The target is an AbrB/MazE/SpoVT family DNA-binding domain-containing protein.

Target sequence: MLKNRALVVPKSNKAQQIFAKYLNNKNEVIVEAIKGNRIFVSAPDYPDFWFWVDRLEGGDDDWQIQLLNGRL

Starting nanobody, numbered sequentially rather than by an antibody scheme: QVQLVESGGGLVQAGGSLRLSCAASRRLTDDYIVAWFRQAPGKEREFVAKILGRGGVITYGDSVKGRFTISRDNAEYLVYLQMDSLKPEDTAVYYCAAADIDKNKYGNADSFYWGQGTQVTVSS

Predicted complex (target, then binder):
Amino acid sequence: MLKNRALVVPKSNKAQQIFAKYLNNKNEVIVEAIKGNRIFVSAPDYPDFWFWVDRLEGGDDDWQIQLLNGRL
Amino acid sequence: QVQLVESGGGLVQAGGSLRLSCAASRRLTDDYIVAWFRQAPGKEREFVAKILGRGGVITYGDSVKGRFTISRDNAEYLVYLQMDSLKPEDTAVYYCAAADIDKNKYGNADSFYWGQGTQVTVSS
Repeated sequence: MLKNRALVVPKSNKAQQIFAKYLNNKNEVIVEAIKGNRIFVSAPDYPDFWFWVDRLEGGDDDWQIQLLNGRL
Repeated sequence: QVQLVESGGGLVQAGGSLRLSCAASRRLTDDYIVAWFRQAPGKEREFVAKILGRGGVITYGDSVKGRFTISRDNAEYLVYLQMDSLKPEDTAVYYCAAADIDKNKYGNADSFYWGQGTQVTVSS
């Protein structure tokens, strides 16, 4: 059941705080949707916490993200 | 700007079933997470289930997996919670909630519009 997963890496102080608090220092997140250039993800351990990550050129200010497509 | 009204609560015997409905004042498009939460007296609010969009990803809380089913109608104004194999510990006020995932980069329970709640009581 890994086909709707992604890996995130924090790039900012805000993202590092979220990574520790809501992701428990684990980089795997659930992909809820992909809408245009935004990937919407949720924390596996906190199902009511979500965020989006922008995959445009220049990337997202807070996160790097890679979809886990090879695990279908 | 979204108003939500829950219905379908009531008294049911353990092992029984109940279906909750959540009616929204507007169409809950693909941009909305719709979720059910519950709260028993003296306890913190517990996540029950969520669904994103028309055919979106569904997630359940560990305590209800395999017993509860979240769904929505084709017109996108109604979200349902089918509750089967009910236990006394499922007794709580059940709240429907909805949030627009495009509105904020980060969201949590405070980002939801909340209904007033409907009481579910499961007798032993």

All structures and binding outcomes here are computed predictions, not measurements.

The first step is N108→P in CDR3 of the starting design, our initial template. N108 only grazes target Y22, D48, F49 and W50. Predicted binding is reduced, and the change is dropped. Proline keeps just a faint contact with F49. Its rigid ring may also strain the loop beside binder G107, which pairs with the target's backbone.

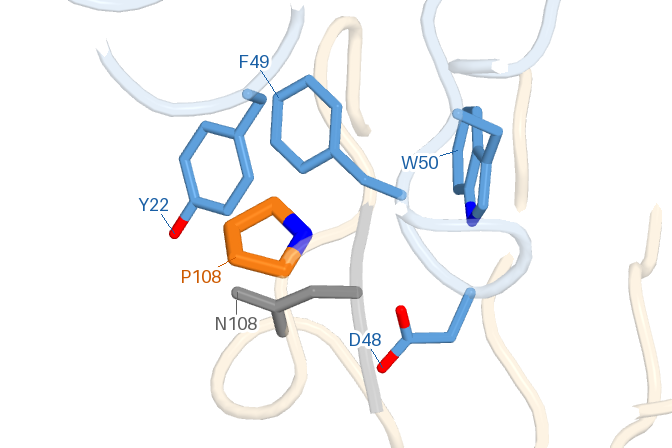
N108→P near target Y22, D48, F49 and W50, with the old side chain gray, the new one orange and target residues blue. Only one of the repeated predictions is pictured each time, with dashes for its possible hydrogen bonds; some don't hold up in repeat predictions, and the text doesn't count them.

Next comes A109→S, at a CDR3 alanine that brushes target D48. Predicted binding is essentially unchanged, so alanine stays. Serine touches D48 just as lightly, and its hydroxyl apparently finds no useful partner.

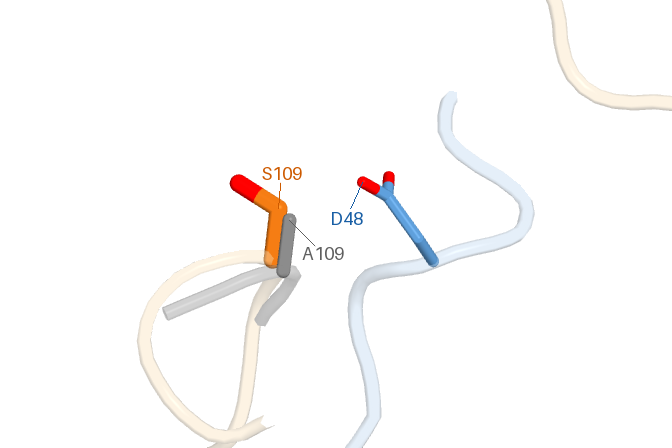
A109→S beside target D48.

G107→F adds a ring to the CDR3 glycine that makes a backbone-to-backbone hydrogen bond with target W50. The variant scores about level with the template and is not kept. The bond survives and the ring lies against target W50 and W52, but binder F37 and F47 lose their packing and binder K50 loses its salt bridge to target E32. Gains and losses plausibly cancel.

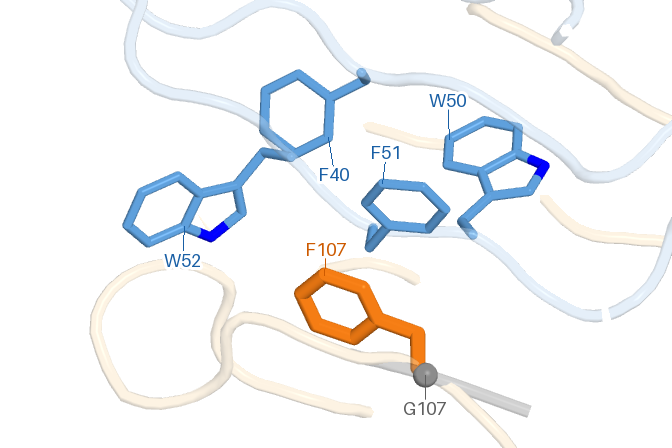
G107→F with target F40, W50, F51 and W52.

F112→Y alters a CDR3 ring in light contact with target D48 and W50. Predicted affinity is higher, and this becomes the template. The tyrosine hydrogen-bonds to W50, while binder F47 gains packing against target D48 and the backbone of binder I101 bonds to target W52. The likely benefit is a polar partner for W50 without giving up the ring.

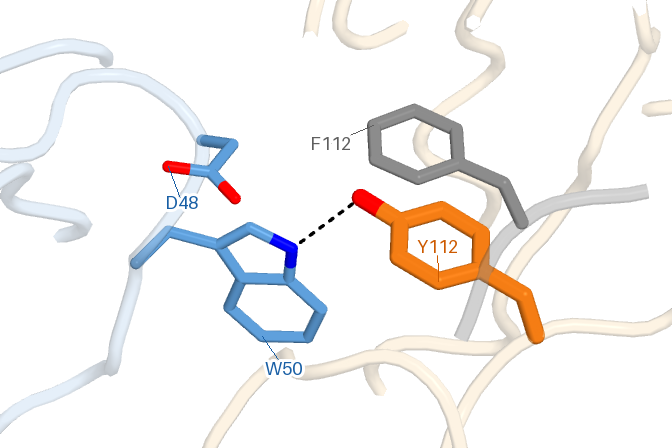
F112→Y beside target D48 and W50.

In CDR2, V57→N replaces a valine resting against target E32. Predicted binding is about the same, and the template keeps valine. Asparagine retains that contact and hydrogen-bonds to the backbone of target V31 and E32. The new bonds may only repay the cost of stripping water from the amide.

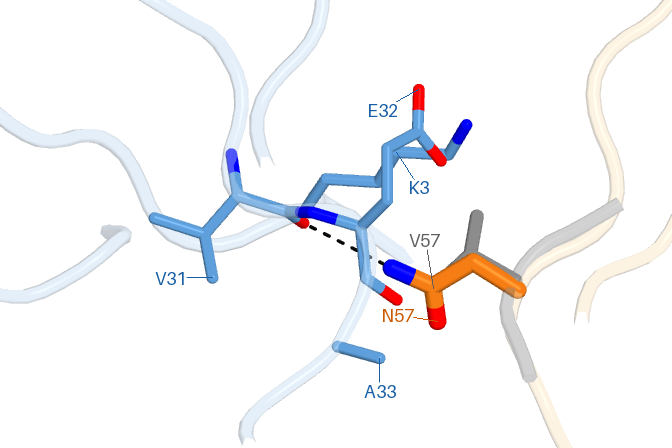
V57→N with target K3, V31, E32 and A33.

K50→H + D102→L changes two charged binder residues. K50 in CDR2 forms a salt bridge with target E32 and bonds to the backbone of target P47, while D102 in CDR3 pairs with target R38. The combination scores below the template and is discarded. Both replacements barely reach those partners. Losing the charge pairs probably matters, though the cost cannot be divided between them.

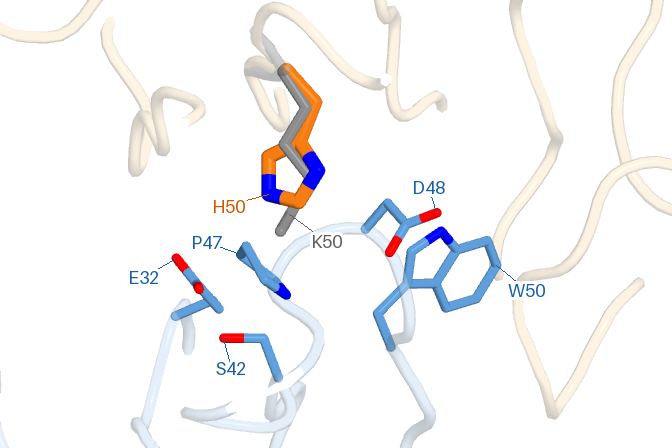
K50→H with target E32, S42, P47, D48 and W50.

The next step is I101→R + K105→L, both in CDR3. I101 lies against target K35, F40 and W50, and its backbone bonds to W52. K105 bonds to the backbone of target W52, rests on W52 and D62, and forms a salt bridge with D60. Predicted affinity is far lower, so neither is kept. R101 packs against F40 and W52 instead, and L105 retains only the backbone pairing. Leucine cannot complement the target's acidic loop, and arginine may suit the aromatic patch poorly. Either could account for the drop.

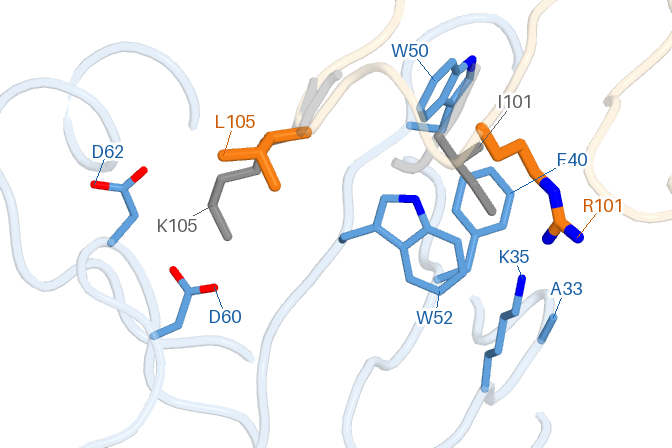
I101→R + K105→L with target K35, F40, W50, W52, D60 and D62.

D102→F + G107→W puts aromatics in place of the aspartate paired with target R38 and the glycine bonded to target W50. Predicted binding is greatly reduced, and the template stands. F102 lies against R38 with no charge to offer, while W107 keeps the backbone bond and leans on W50. The lost salt bridge is a reasonable suspect, but tryptophan might also be too bulky where phenylalanine is tolerated.

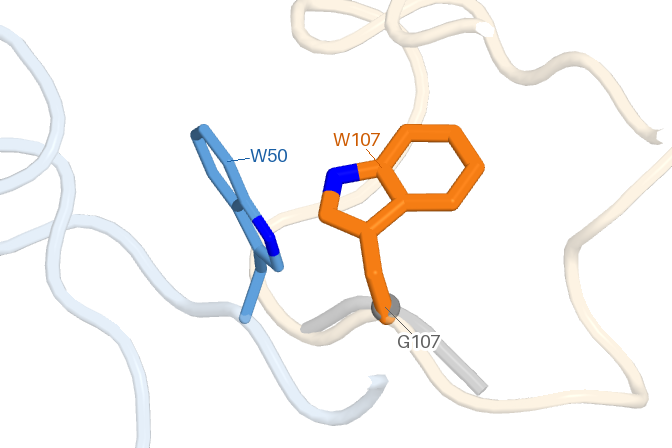
G107→W beside target W50.

I33→N changes a CDR1 isoleucine that sits against target W50. This scores below the template, so isoleucine stays. Asparagine still contacts W50, but an amide is probably a poorer partner for the indole than a hydrocarbon is. Binder D30 also loses its backbone bond to target K35, and binder K50 its salt bridge.

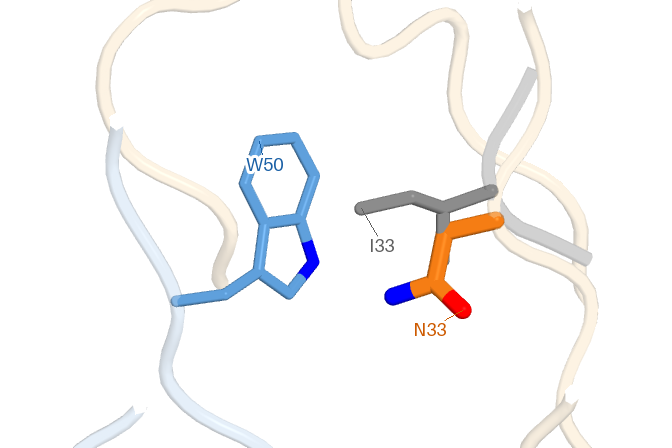
I33→N beside target W50.

A99→F enlarges a CDR3 residue that just reaches target W50. Predicted affinity is lower, and the change is set aside. The phenylalanine finds no stable target contact, and binder I101 and Y112 lose their packing and hydrogen bond with W50, respectively. The ring seems to displace useful neighbors.

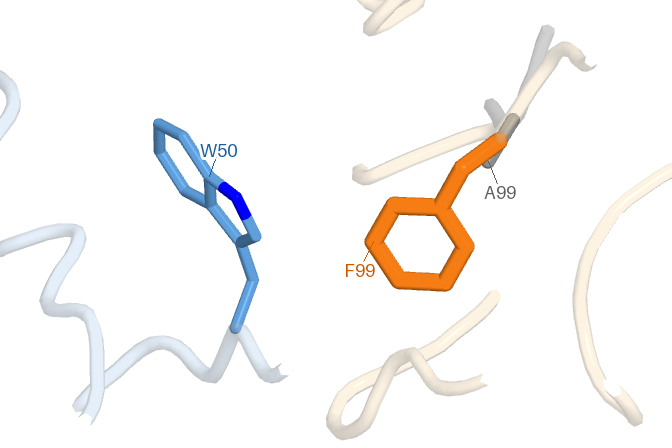
A99→F near target W50.

Also in CDR3, D100→N + N104→P replaces an aspartate with no lasting target contact and an asparagine whose backbone bonds to target W52. Predicted binding is reduced, and neither carries forward. N100 grazes target W50 and P104 packs against it, but the W52 bond disappears, as does the packing of binder I33 against W50. Proline may reshape the loop, although its effect is not isolated here.

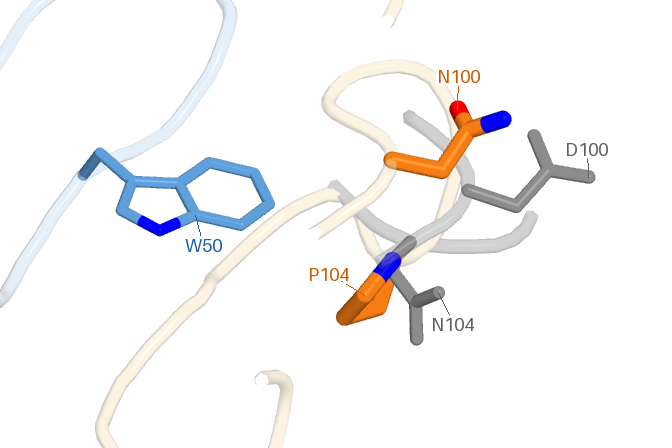
D100→N + N104→P near target W50.

Y106→D + G107→E changes adjacent CDR3 residues. Y106 nestles against target K14 and I18 on a helix, plus F49 and F51, and hydrogen-bonds to D62 and W63. G107 pairs with the backbone of target W50. The variant scores far below the template and is dropped. D106 forms a salt bridge with K14 and still touches F51, but loses the tyrosine's other contacts. E107 keeps the backbone bond and adds packing, yet brings its negative charge close to target D48. An underfilled pocket and charge repulsion could both contribute.

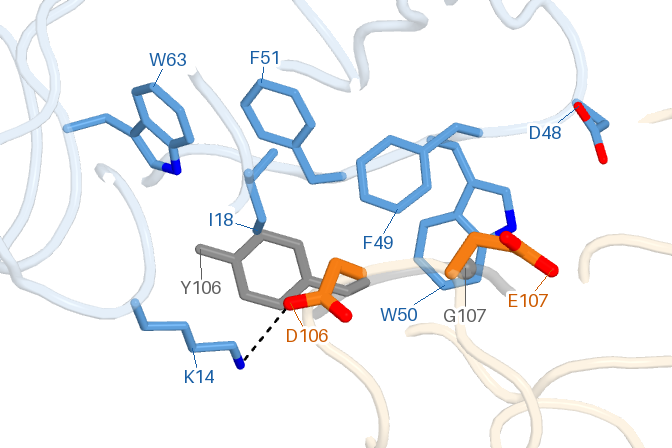
Y106→D + G107→E with target K14, I18, D48, F49, W50, F51 and W63.

L52→F + V57→N returns to CDR2, where L52 touches target F40 and V57 touches target E32. Predicted binding is improved, and both changes join the template. F52 spreads across target E32, A33, F40 and W50, and its backbone bonds to K35. N57 hydrogen-bonds along the target strand at V31 and E32. Since V57→N alone makes little difference, the broader coverage by phenylalanine probably supplies the gain, either itself or by helping the asparagine settle.

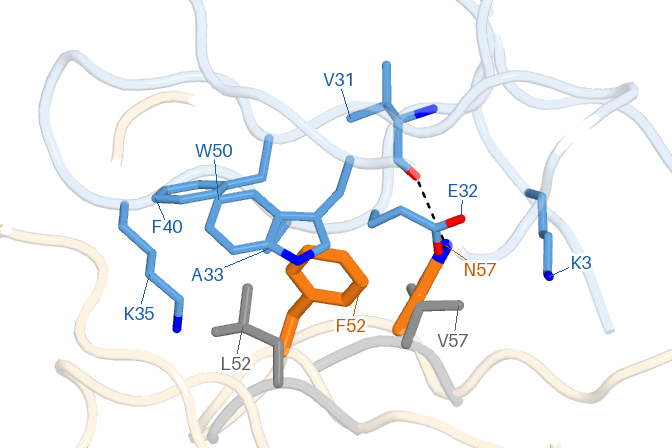
L52→F + V57→N with target V31, E32, A33, K35, F40 and W50.

In I101→T + Y112→R, the isoleucine starts out against target F40 with its backbone bonded to W52, and the tyrosine bonds to target W50. Predicted affinity is about unchanged, so the template is retained. T101 preserves those isoleucine contacts and also touches W50, while R112 bonds to the backbone of target D48 instead. Threonine's similar branching may make it a fair substitute, though opposing effects could be hidden in the pair.

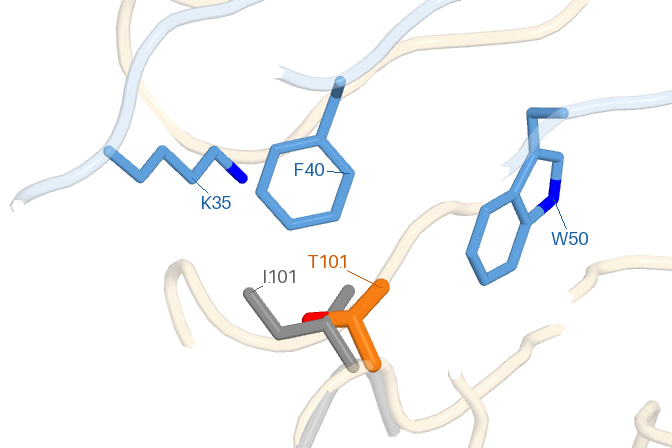
I101→T with target K35, F40 and W50.

Y106→R replaces the tyrosine that lies against target K14, I18 and F51 and bonds to D62 and W63. Predicted affinity is lower, and tyrosine stays. Arginine reaches the same packing partners but lacks those hydrogen bonds and puts a positive charge beside K14. Filling the space is apparently not enough.

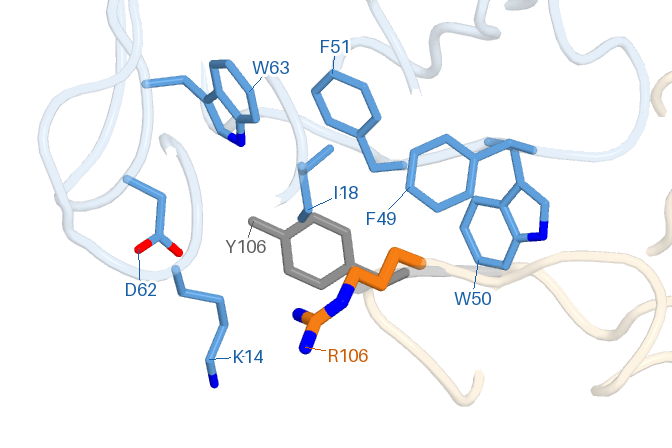
Y106→R with target K14, I18, F51, D62 and W63.

Y106→V puts a small hydrophobic residue at that same site between the target's helix and strands. It scores below the template and is not adopted. Valine contacts target I18 and F49, giving up K14, F51 and the bonds to D62 and W63. This suggests the site needs both reach and a suitable polar tip.

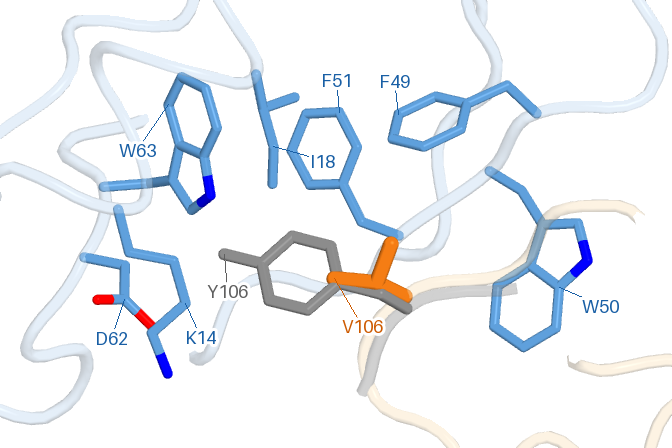
Y106→V with target K14, I18, F49, F51, D62 and W63.

G53→L adds a side chain to a CDR2 glycine that skims target K35. Predicted binding is improved, making this the template. Leucine has no consistent target contact, so direct packing does not explain the result. Salt bridges form from binder D31 to target K35 and from binder K50 to target E32, and binder R54 meets target A33, while binder D30, I33 and F52 each give up an interaction. Replacing a flexible glycine may favor a better-fitting loop shape.

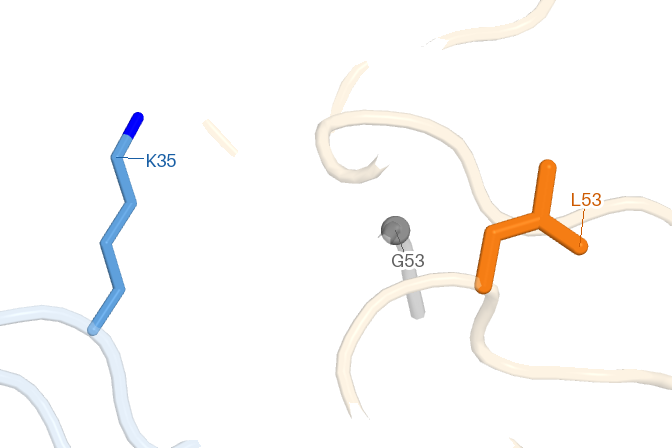
G53→L near target K35.

The best design overall carries L52→F + G53→L + V57→N + F112→Y. It scores far above the start, and its interface is predicted with confidence.

Final sequence: QVQLVESGGGLVQAGGSLRLSCAASRRLTDDYIVAWFRQAPGKEREFVAKIFLRGGNITYGDSVKGRFTISRDNAEYLVYLQMDSLKPEDTAVYYCAAADIDKNKYGNADSYYWGQGTQVTVSS

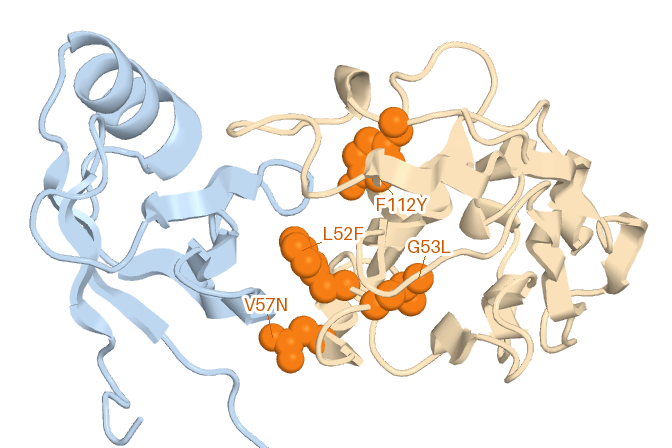
The final complex, with the target pale blue, the binder pale orange and side chains that differ from the start as orange spheres.

For this target, the predictions favor a CDR3 whose backbone at positions 105 and 107 pairs with the target strand at W52 and W50. Between them, binder position 106 prefers tyrosine to arginine or valine, with its ring against target K14, I18 and F51 and its hydrogen bonds to D62 and W63. The target's aromatic patch at F40 and W50 is best served by nonpolar cover from binder I33, F52 and I101, while framework F37 and F47 rest on the target loop at P47 and D48.

Around that core, the favored design matches charges: binder D31 with target K35, K50 with target E32, D102 with target R38 and K35, and K105 with target D60. Tests of the last three come only from paired changes. In CDR2, the predictions favor leucine over glycine at 53, and phenylalanine at 52 together with asparagine at 57. Tyrosine at 112 helps when introduced, although its bond to target W50 is not a steady feature of the final model.

The predictions argue against proline at binder position 108, a bulky ring at 99, a polar amide at 33, and combinations that remove salt bridges or shrink the residue at 106. Extra contacts alone, as with phenylalanine at 107 or asparagine at 57, do not ensure higher predicted affinity.